Q: A tryptophan sits in a loop at the binding site of this bacterial DUF192 domain-containing protein. The target sequence is: MHRFSVEVMRTDADRSRGLMYRRSMAADHGMLFDFERTEPVSMWMKNTYLSLDMLFIRADGLIARIAAETEPLSTAIIPSGEPVLAVLELNAGTAARLGLRTGDRVEHPLFRKGR

The starting binder, a nanobody, is: EVQLVESGGGLVQPGGSLRLSCAASGFSLSLVGAIHWVRRAPGKGEELVARIILIDGETYYADSVKGRFTISADISKNTAYLQMNSLRVEDTAVYYCARLNGFGNSDDSIDYLLHWGQGTLVTVSS

Predicted structure:
């Protein structure tokens, strides 16, 4: 079990800004993007200086895809590959260090709503 | 419900102008990654015509339309526009606006554009 303190991004404004312009993030911290509906989603690294691991998470809390060590400042599409409810952004290298894989479970109240 | 509705198409002579509108509902244009105009000419596949990244106004245009077409958005009306000047017969197509769910630059691929409008027909003919 690995614990993170997360900011939850629920509004269009919060999701649009995300981690843009931030120079650092604590190792036990993350950003959880709530897309509110289960659909294919796309992410990017626009205006984002920190390299990140992006975890694309289904409504049942299972990791559908991990995009590791994303390229800072890139506007290239990083797609979920399948319908997901949320994306969790962590510092780059966290998934590898902790052995996180697709099919692993993320526990958060967002996923316990039975969506 | 996310919806995109195009309007402003019609019949125009070569050299003429049209302005297409893309009215958005169910989301705010100011807060999405980009809005795209895609066209499908008779007997051809889809071509990305233009895109605007709404956070900073950065634009992209296909080589075939550069200097003739201008993409813009009016955030207060939640509407994107495509101003088409100096129209040519080869601009005849159904024009769609489209977006990603989320963010990204789709200049090289329209496969990730999840939400599309119904399209508006532009016919350029003498």
């Amino acid at each position: 079990m690995h614990r993170f303190s997360v900011e939850v991004m629920r509004t269009d404004a919060d999701r649009s800004r995300g981690l843009m312009y931030r120079r650092s993030m604590a190792a036990d911290h993350g950003m959880l993007f709530d897309f509110e509906r289960t659909e294919p989603v796309s992410m990017w690294m626009k205006n984002t200086y920190l390299s990140l691991d992006m975890l694309f998470i289904r409504a049942d809390g299972l990791i559908a895809r991990i995009a590791a060590e994303t390229e800072p400042l890139s506007t290239a599409i990083i797609p979920s590959g399948e319908p997901v409810l949320a994306v969790l952004e962590l510092n780059a290298g966290t998934a590898a260090r902790l052995g996180l894989r697709t099919g692993d479970r993320v526990e958060h109240p967002l996923f316990r709503k039975g969506r | 419900e996310v919806q995109l509705v195009e309007s402003g198409g019609g019949l125009v002579q070569p050299g003429g102008s049209l302005r297409l509108s893309c009215a958005a509902s169910g989301f705010s244009l100011s807060l999405v990654g980009a809005i795209h105009w895609v066209r499908r000419a008779p007997g051809k596949g889809e071509e990305l015509v233009a895109r605007i990244i709404l956070i900073d106004g950065e634009t992209y245009y296909a080589d075939s339309v550069k200097g003739r077409f201008t993409i813009s958005a009016d955030i207060s009306k939640n509407t994107a526009y495509l101003q088409m000047n100096s129209l040519r017969v080869e601009d005849t197509a159904v024009y769609y606006c489209a977006r990603l769910n989320g963010f990204g630059n789709s200049d090289d691929s329209i496969d990730y554009l999840l939400h599309w409008g119904q399209g508006t027909l532009v016919t350029v003919s003498s």

How should I read the results?

A: Every structure and outcome here comes from computation, not measurement. Each round edits the baseline, the best design so far. Numbering runs sequentially along each chain, without an antibody scheme.

Q: Is N105→V, in the binder's CDR3, worth pursuing?

A: Yes, it is predicted to bind better and becomes the baseline. Asparagine rests against target T75 and shares a backbone hydrogen bond with it, whereas valine only grazes target W44, T75 and I77. These contacts don't explain the gain.

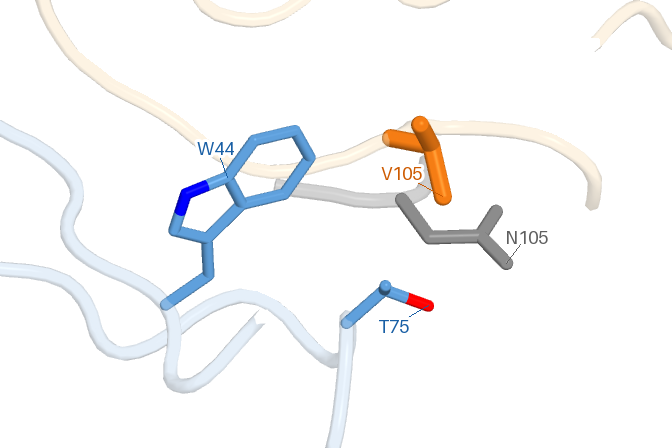
N105→V, with the old side chain gray, the new one orange, and target W44 and T75 blue. In every panel, a dashed line is a polar contact in that particular model; some don't hold up in repeat predictions, and the text doesn't count them.

Q: Does F103→Q, in the same loop, bind more tightly than the baseline?

A: No, predicted binding is essentially unchanged, so phenylalanine stays. Its ring lies against target R15, S16, F35, M43 and W44. Glutamine keeps the M43 and W44 packing and the backbone pairing with target S42, while adding hydrogen bonds to S42 and the backbones of R15 and W44. These may offset the lost packing.

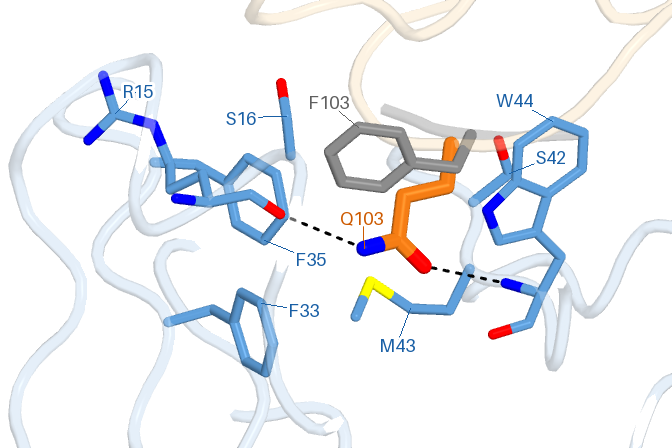
F103→Q among target R15, S16, F35, S42, M43 and W44.

Q: Does D56→G, in CDR2, improve binding?

A: No, predicted binding declines sharply. Aspartate forms a salt bridge with target K46, and with glycine the binder cannot be placed reliably. The charge pair probably helps anchor this loop.

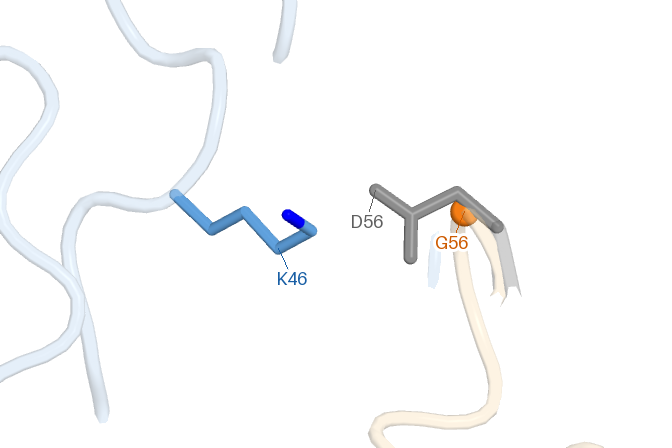
D56→G overlaid on the earlier pose, beside target K46.

Q: How would you describe the impact of G102→V in CDR3?

A: Strongly negative, by prediction. Glycine just brushes target F35 and S42, and the valine variant has no dependable binding pose. There may be no room for a branched side chain.

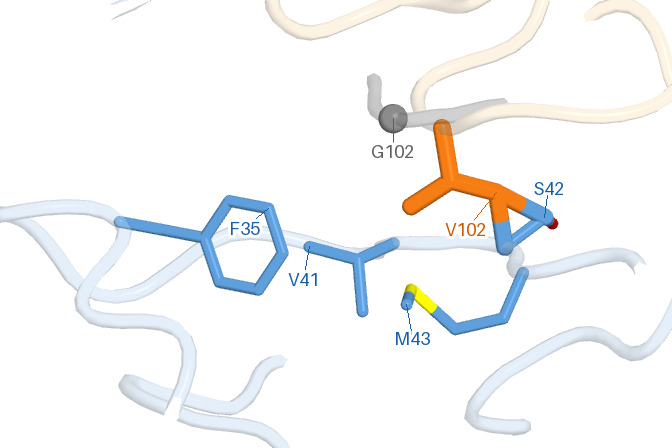
G102→V near target F35, V41, S42 and M43.

Q: Does binding rise after G104→Y, also in CDR3?

A: No, it is predicted to fall steeply. Glycine lightly touches target W44, T75 and I77, while tyrosine leaves the binder's placement uncertain. The loop may need to pass very close to the target here.

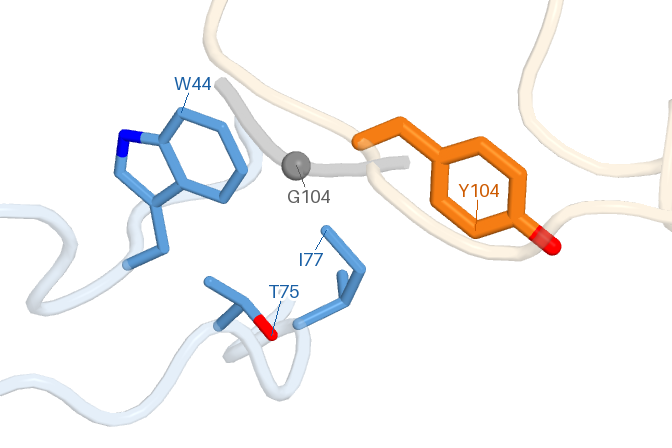
G104→Y near target W44, T75 and I77.

Q: Is F103→Y worth pursuing?

A: Yes, it is predicted to bind far better and joins V105 in the baseline. Tyrosine keeps all of phenylalanine's contacts and adds a hydrogen bond to the backbone of target S16, in a helix, plus one from its own backbone to target S42. The hydroxyl plausibly supplies a polar anchor at no cost in ring packing.

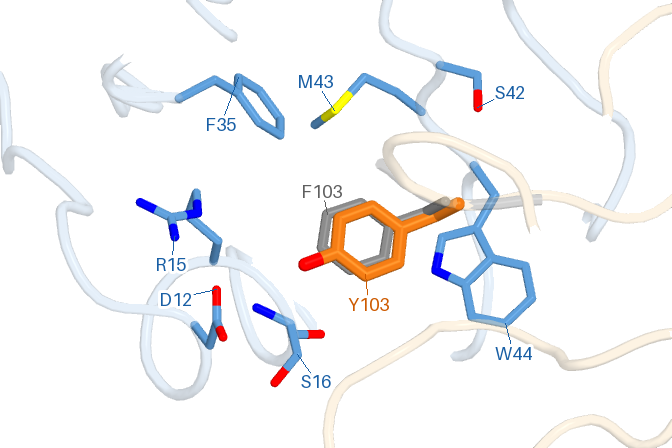
F103→Y among target R15, S16, F35, S42, M43 and W44.

Q: Does G104→W bind more tightly?

A: No, modelled binding is much weaker. Glycine skims target W44, T75, A76 and I77, but no trustworthy pose emerges with tryptophan. As with tyrosine here, crowding is the likely cause.

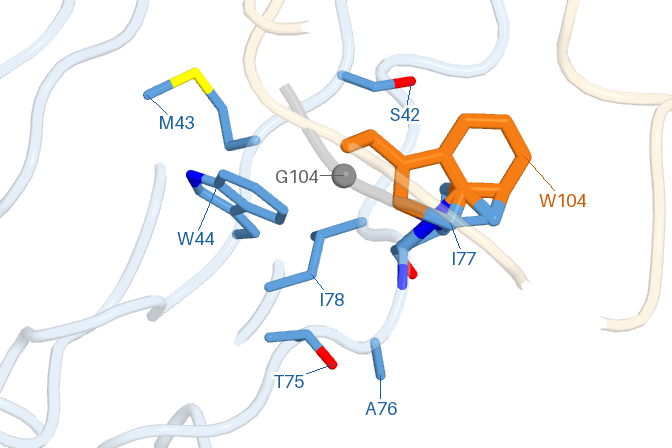
G104→W near target W44, T75, A76 and I77.

Q: Does L31→F, in CDR1, improve on the baseline?

A: Yes, predicted binding improves, and the edit is carried forward. Leucine sits against target D12 and A13, and phenylalanine keeps both while reaching S16. The larger ring seems to cover more of this helical surface, although binder I53 loses its packing against target K46.

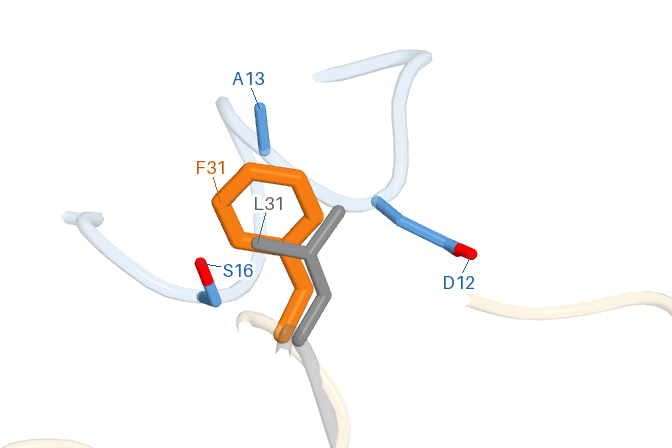
L31→F beside target D12, A13 and S16.

Q: What is the impact of Y103→S?

A: Strongly negative, the predictions say. Serine retains the backbone pairing with target S42 and contact with M43 and W44, but gives up the other hydrogen bonds and the packing against R15, S16 and F35. It is probably too short to span the site. Binder V105 also loses the packing it has on target T75 in this baseline.

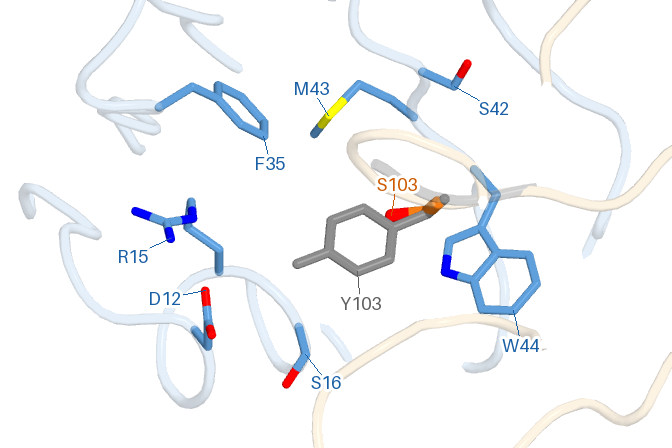
Y103→S among target R15, S16, F35, S42, M43 and W44.

Q: Does binding rise after Y103→R?

A: No, computed binding falls a long way. Arginine still hydrogen-bonds to the backbone of target S16, but no longer packs against R15, S16 or F35, and binder V105 loses a backbone bond to target T75. Reaching S16 apparently isn't enough without the ring's broad contact.

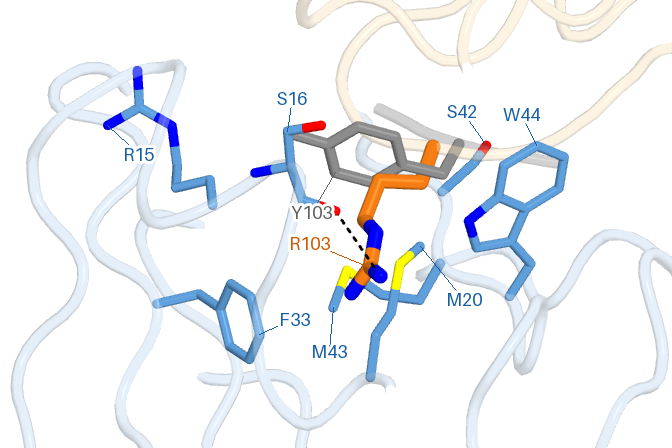
Y103→R among target R15, S16, M20, S42, M43 and W44.

Q: Is G104→F worth pursuing?

A: No, it is predicted to bind far worse. Glycine's light contact with target W44 and T75 through I77 gives way to an uncertain pose. Phenylalanine has no polar group, so bulk looks like the problem the aromatics share here.

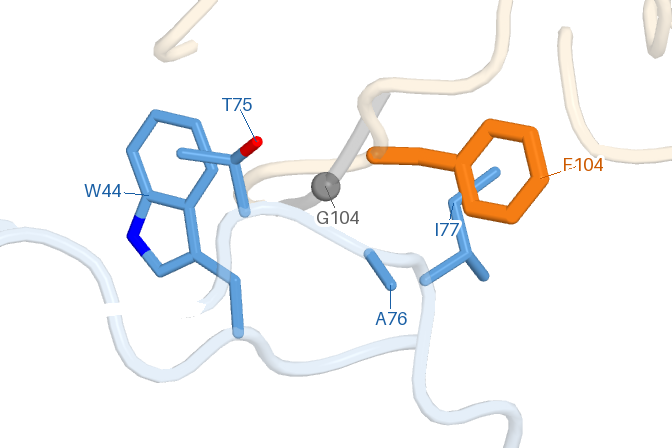
G104→F overlaid on the earlier pose, near target W44, T75, A76 and I77.

Q: Does G33→T, in CDR1, bind more tightly?

A: No, binding is expected to be much weaker. Threonine presses against target W44, which glycine only grazes. However, binder F31 loses its packing on target S16, binder I53 loses target W44, and binder E58 loses its salt bridge to target K46. The added bulk may displace these neighbours.

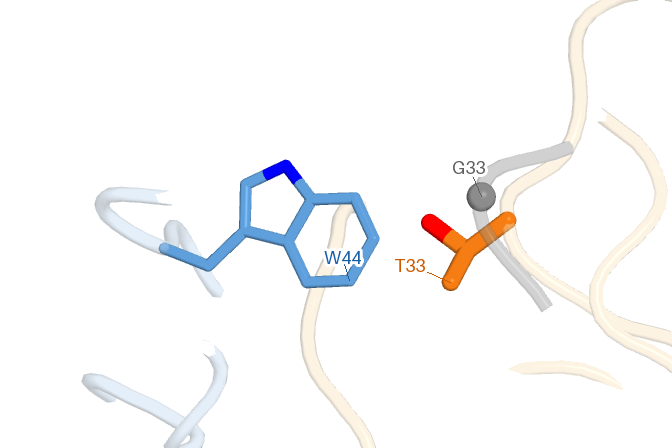
G33→T beside target W44.

Q: Does Y103→H improve binding?

A: No, predicted binding declines greatly. Histidine stays against target M43 and W44 and adds a backbone bond with M43, but loses the S16 hydrogen bond and the packing against R15, S16 and F35. Its smaller ring probably cannot fill tyrosine's space.

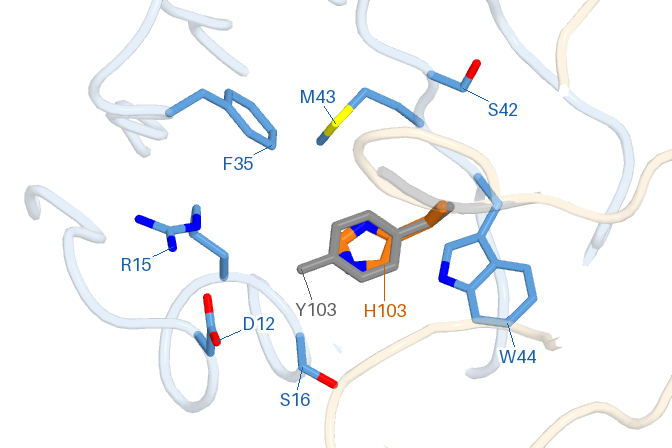
Y103→H among target R15, S16, F35, S42, M43 and W44.

Q: How would you describe the impact of D56→S?

A: Most likely very negative, as modelled. Serine cannot form aspartate's salt bridge with target K46, and the binder has no reliable placement. Together with the glycine result, this suggests that the charge itself matters.

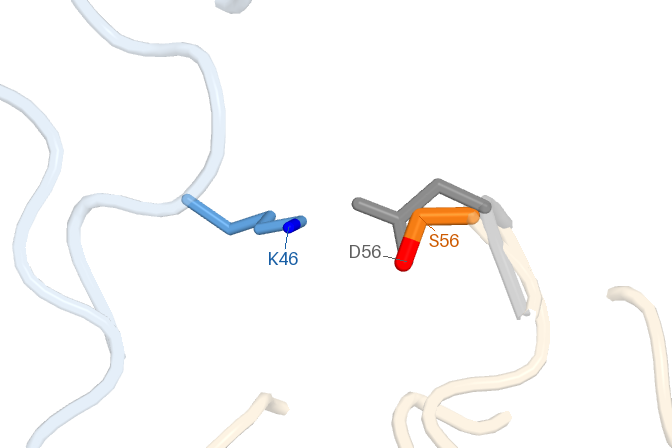
D56→S overlaid on the earlier pose, beside target K46.

Q: Does binding rise after S106→M in CDR3?

A: No, it is predicted to fall. Methionine settles against target I77, which serine hardly reaches, and binder I53 regains packing on target K46. The added contacts don't account for the decline.

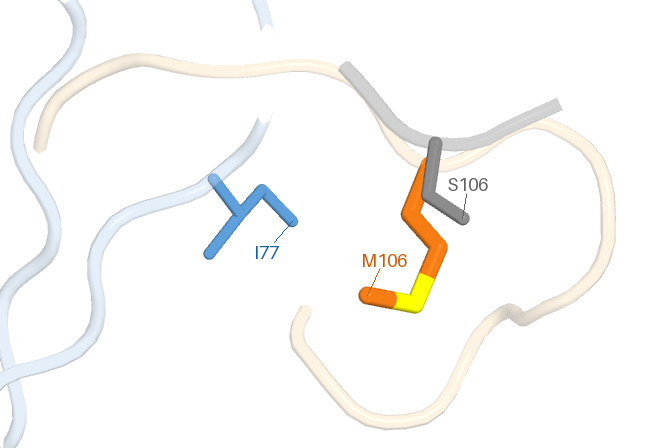
S106→M beside target I77.

Q: Is L100→Y, also in CDR3, worth pursuing?

A: No, it is predicted to bind far worse. Both side chains rest on target I77. Binder V105 gains a backbone bond to that residue and binder I53 regains target K46, but binder E58 loses its salt bridge to K46. The larger ring may shift the binder at that bridge's expense.

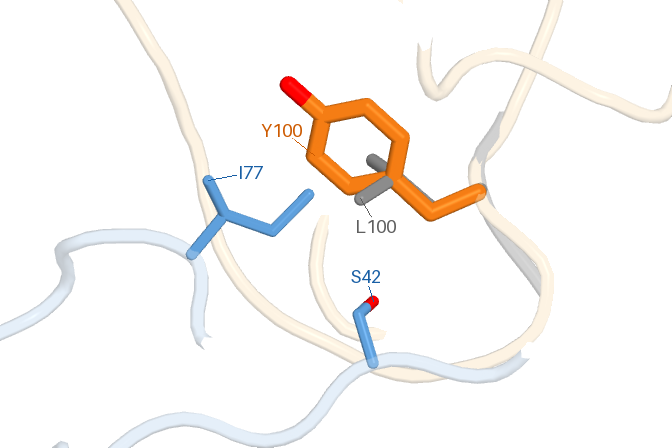
L100→Y near target S42 and I77.

Q: Which design ranks highest overall?

A: The one carrying N105→V, F103→Y and L31→F, which is predicted to bind far better than the start and has a confidently modelled interface. Its sequence is: EVQLVESGGGLVQPGGSLRLSCAASGFSLSFVGAIHWVRRAPGKGEELVARIILIDGETYYADSVKGRFTISADISKNTAYLQMNSLRVEDTAVYYCARLNGYGVSDDSIDYLLHWGQGTLVTVSS

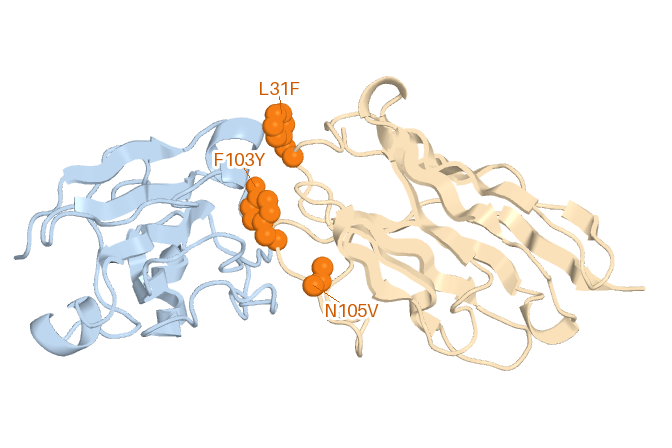
The whole final complex, with the target pale blue, the binder pale orange, and side chains that differ from the start as orange spheres.

Q: What does this target want from a binder?

A: The predictions favor tyrosine at binder position 103, packing from target R15 and S16 across to W44 while hydrogen-bonding to S16 and S42. They also favor phenylalanine at 31 against the target's helical surface, valine at 105 beside target T75, and acidic residues at 56 and 58 paired with target K46.

Unedited positions add modelled support. Binder N101 hydrogen-bonds to target E39, P40 and S42, and binder I53, I55, Y112 and L114 supply hydrophobic packing.

The predictions favor keeping binder glycines 33, 102 and 104, along with L100 and S106, over the larger replacements tried. They also argue against removing the charge at 56 or trading Y103 for serine, arginine or histidine.